The target is the Halobacterial output domain-containing protein, or possibly one domain of it.

Target sequence: MSSVTAESNDCASISETARVPHGDDGLSPSLAVVEAIADLAGVEPADLSDEGVVLYEHVDPDALNALVSGRSDADVDVSLTVAGYDVRVGPESAVARRSRD

Starting nanobody, numbered sequentially along the chain: EVQLVESGGGLVQAGGSLRLSCAASGFTFSSPVLTWYRQAPGKEREWVAAISSKGFPLYADSVKGRFTISRDNSKNTVYLQMNSLKPEDTAVYYCNVLIPKSSNSYEDYWGQGTQVTVSS

Modelled complex:
Amino acid sequence: MSSVTAESNDCASISETARVPHGDDGLSPSLAVVEAIADLAGVEPADLSDEGVVLYEHVDPDALNALVSGRSDADVDVSLTVAGYDVRVGPESAVARRSRD
Amino acid sequence: EVQLVESGGGLVQAGGSLRLSCAASGFTFSSPVLTWYRQAPGKEREWVAAISSKGFPLYADSVKGRFTISRDNSKNTVYLQMNSLKPEDTAVYYCNVLIPKSSNSYEDYWGQGTQVTVSS
């Protein structure tokens, strides 16, 4: 797995996104969302509410988990906006970025 | 036995509206999520909308602002109100339910589908 993480800049780059896998790695989709936002915010997941980020206000975590991780014939891709973060929850990972404009 | 029956499909002109229903029977509706999918000819089945047992809706980006999912637990029925329909919405629409089987697995049940055709 050579250089798969090459970013645009190699010496001063600051990632504007965070990707957290879910599924076989043991994280649920809802936890991956929390972890991805916490990574961008630079805080522990337990402290996200102090940053004004409350996932339950935007999605039912049990339903998100069932929908994304349940057995179905189709991949699901959910887009959420959570307190200034845009999050895309796909079949294998959650990807968060700070909202723009 | 769990049974799902979709209805409400039909032919409609672009910009029009349709309301789909999914009547569920068989036993419990404490299941965590009820879902609409669709499949157009030659394309993979895609997720459209979901609603949790607590009434929280989720939508695919392609339908946000145009479709509304709701449920009536007294009738064991889920609805999909489709407004501002586009030819791209033409598909067979399927109702699906995920019923917990154990802590990490589900049985999924599908309806037979209802055809929606949006003419340009």
């Amino acid at each position: 797995m050579s250089s798969v993480t090459a970013e645009s800049n190699d010496c001063a780059s600051i990632s504007e996104t965070a990707r957290v896998p879910h599924g076989d790695d043991g994280l649920s989709p809802s936890l991956a969302v929390v972890e991805a936002i916490a990574d961008l915010a630079g805080v522990e997941p337990a402290d996200l509410s102090d940053e004004g980020v409350v996932l339950y206000e935007h999605v039912d975590p049990d339903a998100l988990n069932a929908l994304v991780s349940g057995r179905s014939d189709a991949d699901v891709d959910v887009s959420l906006t959570v307190a200034g973060y845009d999050v895309r929850v796909g079949p294998e990972s959650a990807v968060a970025r700070r909202s723009r404009d | 036995e769990v049974q799902l029956v979709e209805s409400g499909g039909g032919l409609v002109q672009a910009g029009g509206s349709l309301r789909l229903s999914c009547a569920a029977s068989g036993f419990t509706f404490s299941s965590p999520v009820l879902t609409w999918y669709r499949q157009a000819p030659g394309k993979e089945r895609e997720w459209v909308a979901a609603i949790s047992s607590k009434g929280f809706p989720l939508y695919a980006d392609s339908v946000k602002g145009r479709f509304t999912i709701s449920r009536d637990n007294s009738k064991n029925t889920v609805y999909l109100q489709m407004n501002s329909l586009k030819p791209e919405d033409t598909a067979v629409y399927y109702c699906n339910v995920l019923i917990p089987k154990s802590s990490n697995s589900y049985e999924d049940y599908w309806g037979q589908g209802t055809q929606v055709t949006v003419s340009s």

All structures and binding effects here are computed predictions that would need to be confirmed by experiment.

With Pro32Leu + Leu58Trp introduced, the predicted affinity of the binder for the target falls sharply. In the starting design, the binder's Pro32 in CDR1 only grazes target Ala63, while its Leu58 in CDR2 rests against target Val59. The variant cannot be placed reliably, so there are no new contacts to inspect. Tryptophan may be too bulky, or losing proline may loosen CDR1, but the two effects cannot be separated. The starting design remains the running best.

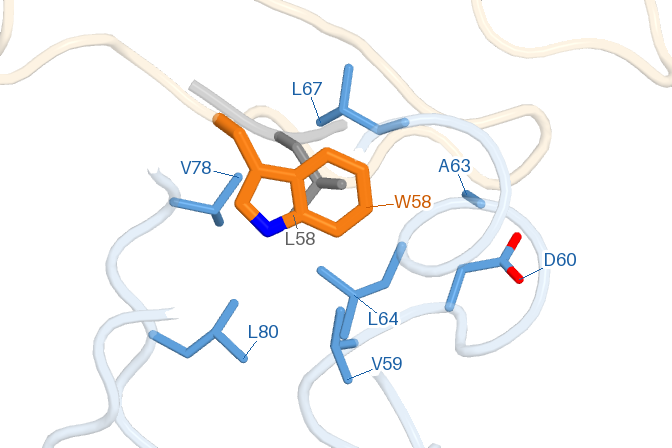
Leu58Trp near target Val59, Ala63, Leu64, Leu67 and Val78, with the old side chain in gray, the new one in orange and target residues in blue. In every panel, a dashed line is a polar contact in that particular model; the discussion ignores those that don't recur across predictions.

Swap in Phe56Tyr + Tyr106Ser and the nanobody is expected to be a much weaker binder. Its Phe56 in CDR2 lies against target Asp60, and its Tyr106 in CDR3 covers target Ala66 and Gly70. One edit adds a hydroxyl and the other removes a ring, and together they leave the binding mode uncertain. The pair is dropped.

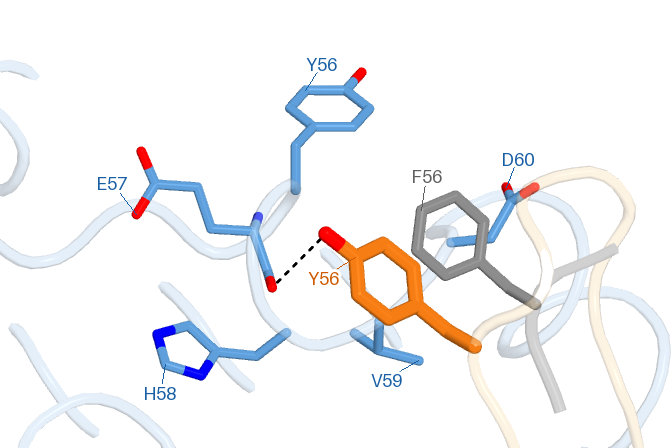
Phe56Tyr beside target His58, Val59 and Asp60.

Introduced alone, Tyr106Ser gives a lower predicted affinity. Serine keeps no lasting contact with the target, and a new contact between binder Phe56 and target Val59 does not compensate. Alanine and glycine leave a shallow surface that a flat ring can cover, and serine is probably too short to reach it. The edit is discarded, though the milder loss suggests that Phe56Tyr added to the damage in the previous design.

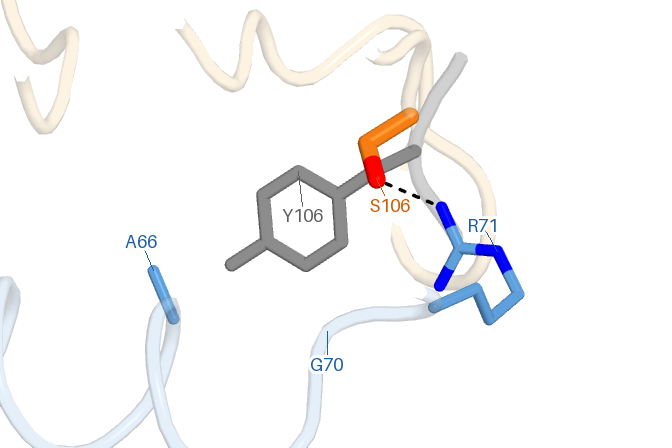
Tyr106Ser with target Ala66, Gly70 and Arg71.

With Ser52Thr + Asp108Gly introduced, the modelled affinity falls. The binder's Ser52 in CDR2 both hydrogen-bonds to target Asp60 and nestles against it. Threonine keeps the bond, but its packing shifts to target Ala63. In CDR3, glycine gives up the faint contact that Asp108 has with target Arg71 and Ser72. A poorer fit at Asp60 or a more flexible CDR3 could be responsible, and neither edit is kept.

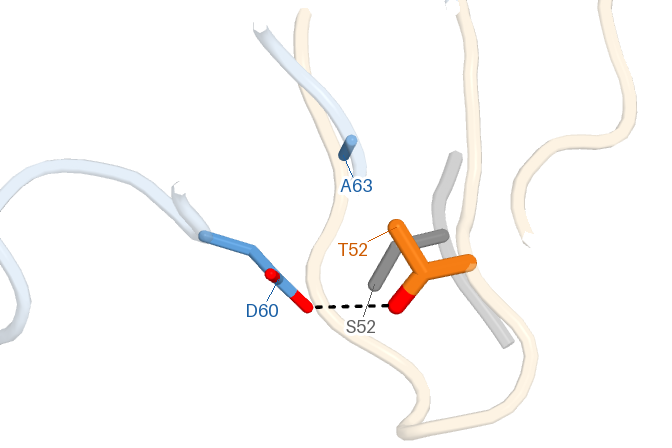
Ser52Thr next to target Asp60 and Ala63.

Swap in Asp108Tyr and the nanobody is predicted to bind about as well as the running best. Where aspartate only brushes the target, tyrosine lies against Gly70 and Arg71 and hydrogen-bonds to their backbone. These added contacts bring no clear gain, perhaps because bonds at an exposed loop largely replace bonds to water. The running best keeps Asp108.

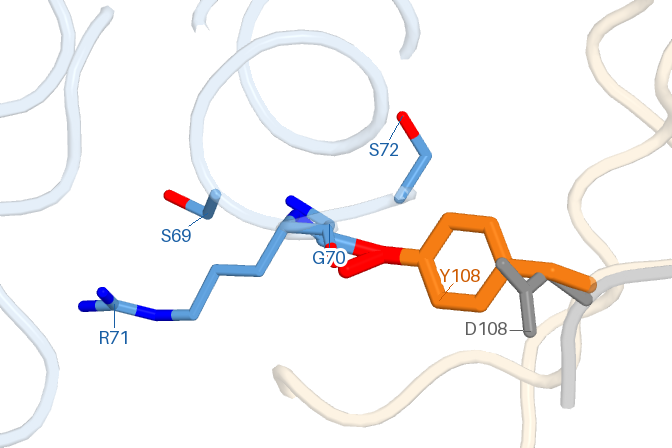
Asp108Tyr alongside target Ser69, Gly70, Arg71 and Ser72.

Introduced into the binder, Thr35Ser + Ser52Gln + Leu58Gly gives a severely compromised predicted affinity, with no dependable pose. Serine trims a CDR1 residue that only skims target Leu67, glutamine lengthens the hydrogen-bonding partner of target Asp60, and glycine removes the side chain that meets target Val59. The last two look the most disruptive chemically, but none can be singled out, and all are dropped.

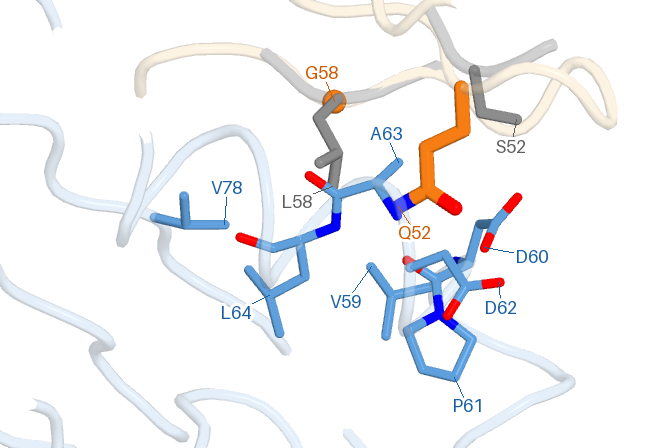
Ser52Gln + Leu58Gly, laid onto the earlier design's pose, near target Val59, Asp60, Ala63 and Leu64.

With Thr35Tyr introduced, the computed affinity drops steeply, and the binder has no convincing position on the target. This time a single edit is responsible. The light contact between binder Thr35 and target Leu67 might look like a gap worth filling, but the result suggests that there is too little room for a ring beside the target's helix. The running best is unchanged.

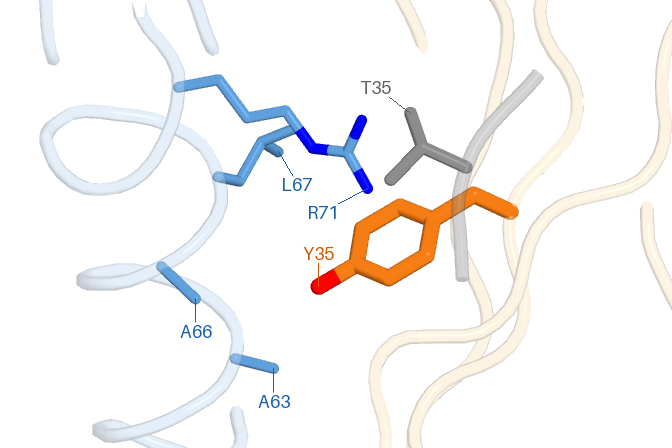
Thr35Tyr facing target Ala63, Ala66, Leu67 and Arg71.

Swap in Phe56Tyr + Leu58Ile + Tyr106His and the nanobody ends up a far weaker binder in the prediction. Each edit looks conservative, yet together they alter the residues that meet target Asp60, Val59, Ala66 and Gly70. Isoleucine branches closer to the backbone than leucine, and histidine is smaller and more polar than tyrosine. Without a trustworthy pose the cause stays open, and the set is discarded.

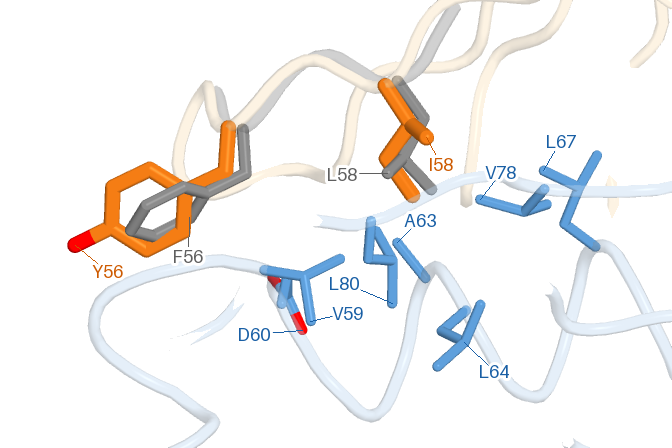
Leu58Ile + Phe56Tyr with target Val59, Asp60, Leu64, Leu67 and Val78.

Introduced into the binder, Pro32Trp + Ser52Asn gives a much lower expected affinity, and the modelled complex is unreliable. Tryptophan puts a large ring where proline just reaches target Ala63. Asparagine can still donate a hydrogen bond, but may not fit against target Asp60 as serine's compact hydroxyl does. Either could be at fault, and neither is retained.

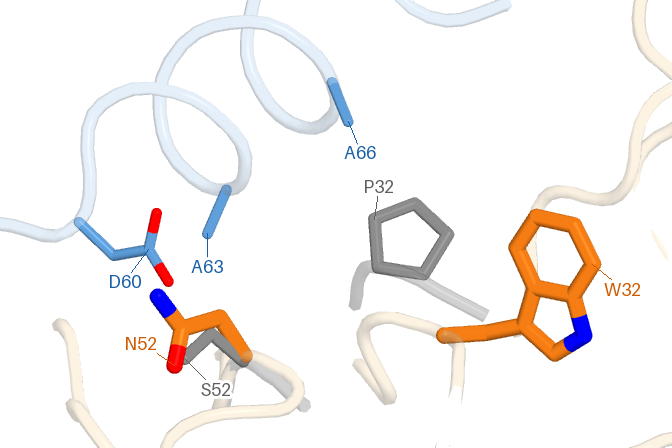
Ser52Asn + Pro32Trp, laid onto the earlier design's pose, near target Asp60, Ala63 and Ala66.

With Leu98Glu introduced, the predicted affinity plunges and no pose can be trusted. The binder's Leu98 in CDR3 sits against Ala66 on the target's helix. Glutamate there would probably have to shed water from its charge to face a nonpolar surface, and the nearby target Arg71 apparently offers no rescue. Leucine stays.

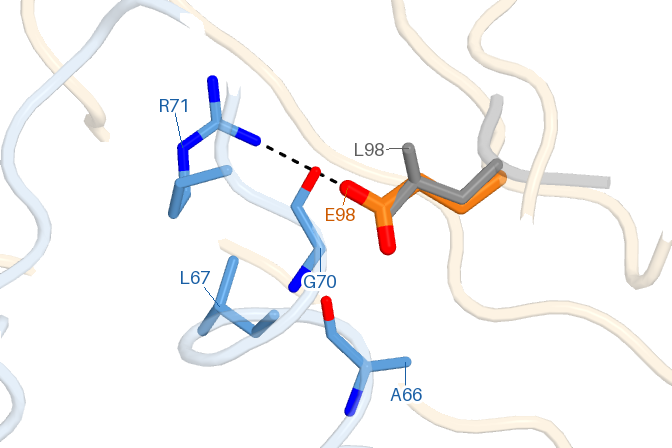
Leu98Glu beside target Ala66, Leu67, Gly70 and Arg71.

Swap in Leu98Phe and the nanobody is expected to bind much like the running best. The ring keeps the contact with target Ala66 and extends to Gly70 and Arg71. Elsewhere, binder Leu58, Asn104 and Tyr106 pick up target Leu64, Asp24 and Asn65, respectively, while binder Ala50 loses target Leu67 and binder Ser52 sits less closely against target Asp60. The larger hydrophobic side chain seems to be accommodated by a shift that trades some contacts for others. The edit is not carried forward.

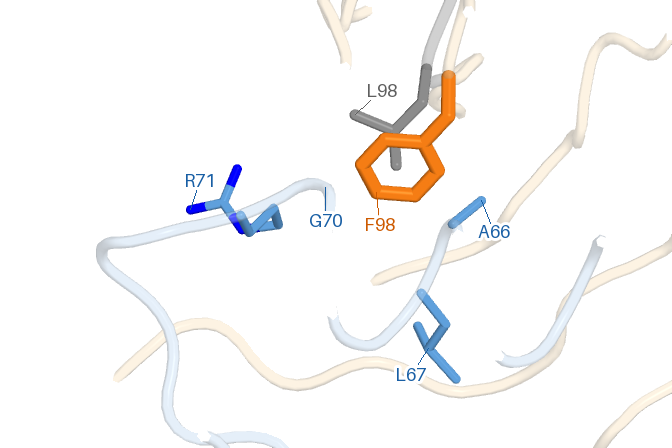
Leu98Phe among target Ala66, Leu67, Gly70 and Arg71.

Introduced into the binder, Phe56Tyr + Asp108Val gives a reduced predicted affinity. The binder's new Tyr56 lies against target Asp60 as phenylalanine did, and Val108 makes only glancing contact with target Gly70 and Arg71. Binder Tyr106 gains contact with target Asn65 and a hydrogen bond to the backbone of Ala66, and binder Trp110 reaches target Ser72. These contacts do not explain the loss, and both edits are dropped.

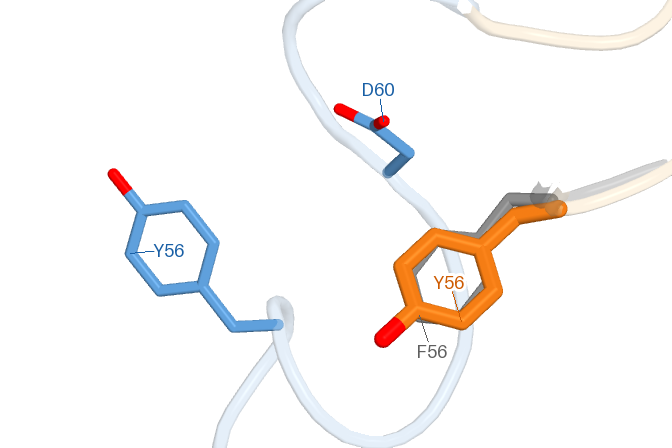
The binder's Phe56Tyr with the target's own Tyr56 and Asp60.

With Ser52Tyr + Leu58Asp introduced, the computed affinity falls a long way, leaving the pose in doubt. A bulky ring replaces the small serine that bonds to target Asp60, and a negative charge replaces the leucine against target Val59. Crowding is plausible, as is the cost of placing aspartate on a hydrophobic surface near another aspartate. The starting design is still the running best.

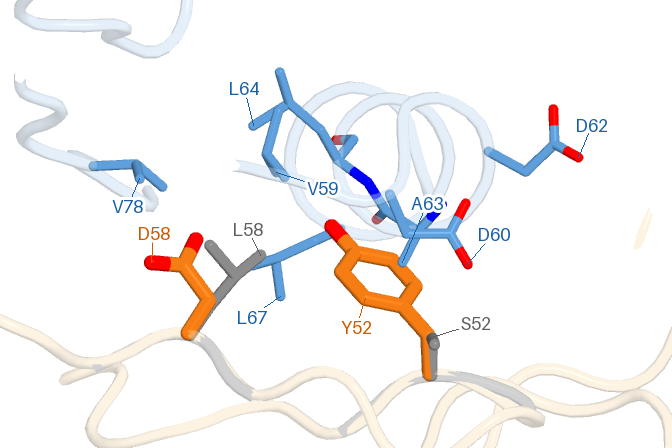
Ser52Tyr + Leu58Asp, laid onto the earlier design's pose, near target Val59, Asp60, Ala63, Leu64 and Leu67.

Swap in Leu58Phe + Asp108Phe and the nanobody is predicted to be a stronger binder. Where Leu58 reaches only target Val59, Phe58 also meets Ala63, Leu64 and Leu67 on the helix and Val78 on a strand. Binder Phe108 settles against target Gly70 and Arg71, and binder Phe56 gains target Val59. Phenylalanine at 58 appears to have the right size and shape for this hydrophobic patch, whereas tryptophan, glycine, isoleucine and aspartate each appeared in much weaker combinations. Since tyrosine at 108 changed little, Phe58 is the likelier source of the gain, though it is not tested alone. This design becomes the running best.

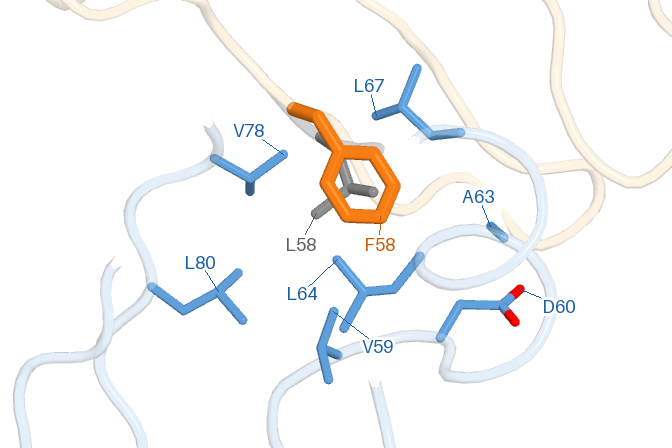
Leu58Phe among target Val59, Ala63, Leu64, Leu67 and Val78.

Introduced into this running best, Leu98Ile gives an improved predicted affinity. Isoleucine keeps the contact with target Ala66 and adds Leu67. It has the same size and nonpolar character as leucine, so the gain probably comes from shape, with its earlier branch fitting closer to the helix. Set beside glutamate and phenylalanine, it suggests that this position needs a hydrophobic side chain but gains little from extra bulk. The edit is carried forward.

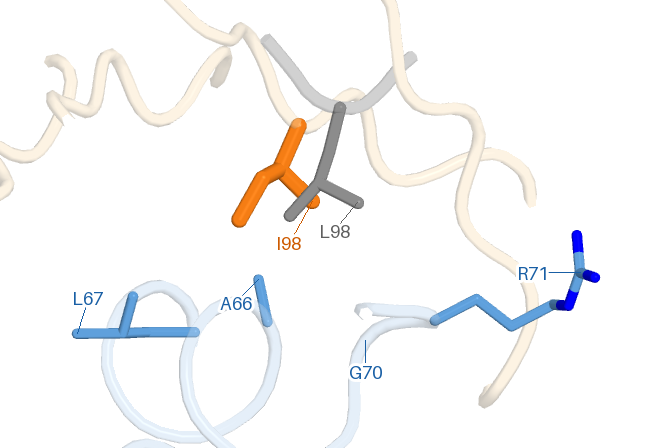
Leu98Ile with target Ala66, Leu67, Gly70 and Arg71.

With Thr35Arg + Phe56Tyr introduced, the modelled affinity falls heavily, and the binder cannot be positioned with any certainty. Arginine brings a long, charged side chain to the spot beside target Leu67 that did not tolerate tyrosine. The other edit adds a hydroxyl to a ring that now rests along target His58, Val59 and Asp60. Both may contribute, and neither is kept.

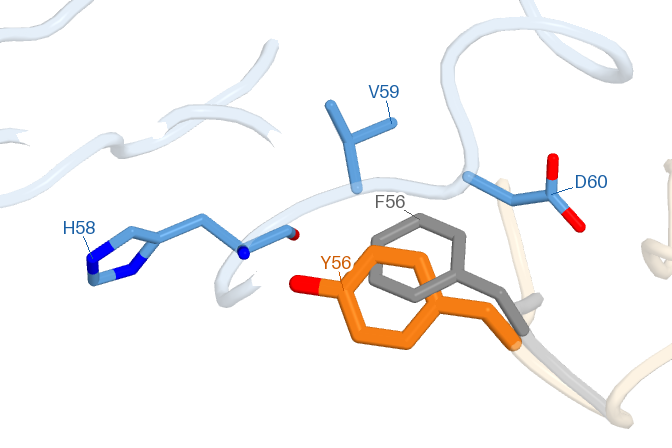
Phe56Tyr, laid onto the earlier design's pose, beside target His58, Val59 and Asp60.

Swap in Thr35Gly + Pro100Arg + Phe108His and the nanobody is expected to be a stronger binder. Gly35 gives up threonine's slight contact with target Leu67, and position 100 in CDR3 has no steady hold on the target as either proline or arginine. His108 only brushes target Arg71, where phenylalanine lay against both Gly70 and Arg71, and the salt bridge from framework Arg45 to target Asp73 disappears. The contacts do not account for the gain. Glycine might ease crowding, or arginine might suit the acidic target, but no variant isolates either. All three edits are kept.

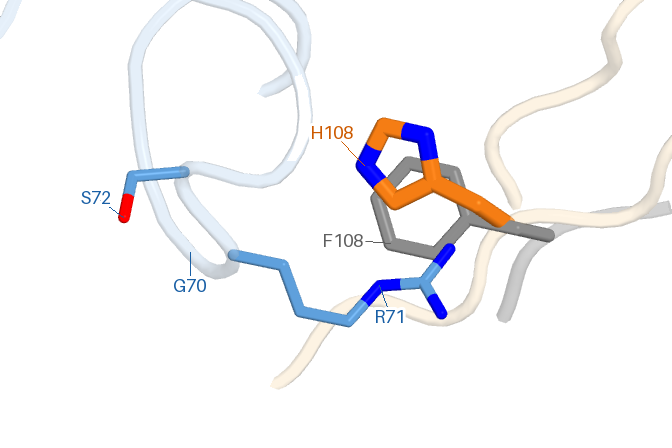
Phe108His next to target Gly70, Arg71 and Ser72.

That design is the best overall. Relative to the start it carries Thr35Gly + Leu58Phe + Leu98Ile + Pro100Arg + Asp108His, and it is predicted to bind far more strongly, with a confidently modelled interface.

Final sequence: EVQLVESGGGLVQAGGSLRLSCAASGFTFSSPVLGWYRQAPGKEREWVAAISSKGFPFYADSVKGRFTISRDNSKNTVYLQMNSLKPEDTAVYYCNVIIRKSSNSYEHYWGQGTQVTVSS

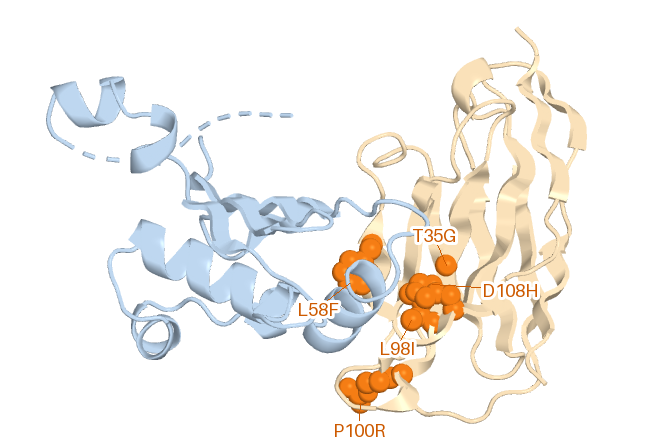
The final complex, with the target in pale blue, the binder in pale orange and the side chains that differ from the start as orange spheres.

The predictions favor a binder that closely covers the target's hydrophobic surface, from Val59 along the helix at Ala63 to Leu67 and across to Val78. Phenylalanine at binder position 58 spans that patch, and isoleucine at 98 fits against Ala66 and Leu67. The binder's Val33, Trp47 and Ala50 complete the cover, with its Tyr37 against target Ala74. Rings suit the flanks, with binder Phe56 along target His58 to Asp60 and binder Tyr106 over target Ala66 and Ser69.

The favored polar contacts are a small hydroxyl at binder 52 for target Asp60, framework Asp61 for target Ser79 and Arg88, and framework Lys64 for the backbone of target Ser79, although those framework residues were never varied. Position 35 appears best kept small, while 108 accepts several side chains and extra contacts there bring no clear benefit.

The predictions argue most directly against a bulky ring at 35, a negative charge at 98 and trimming Tyr106 to serine. Larger residues at 32 or 52, tyrosine at 56, and tryptophan, glycine, isoleucine or aspartate at 58 also look unfavorable, though that evidence comes only from combined edits.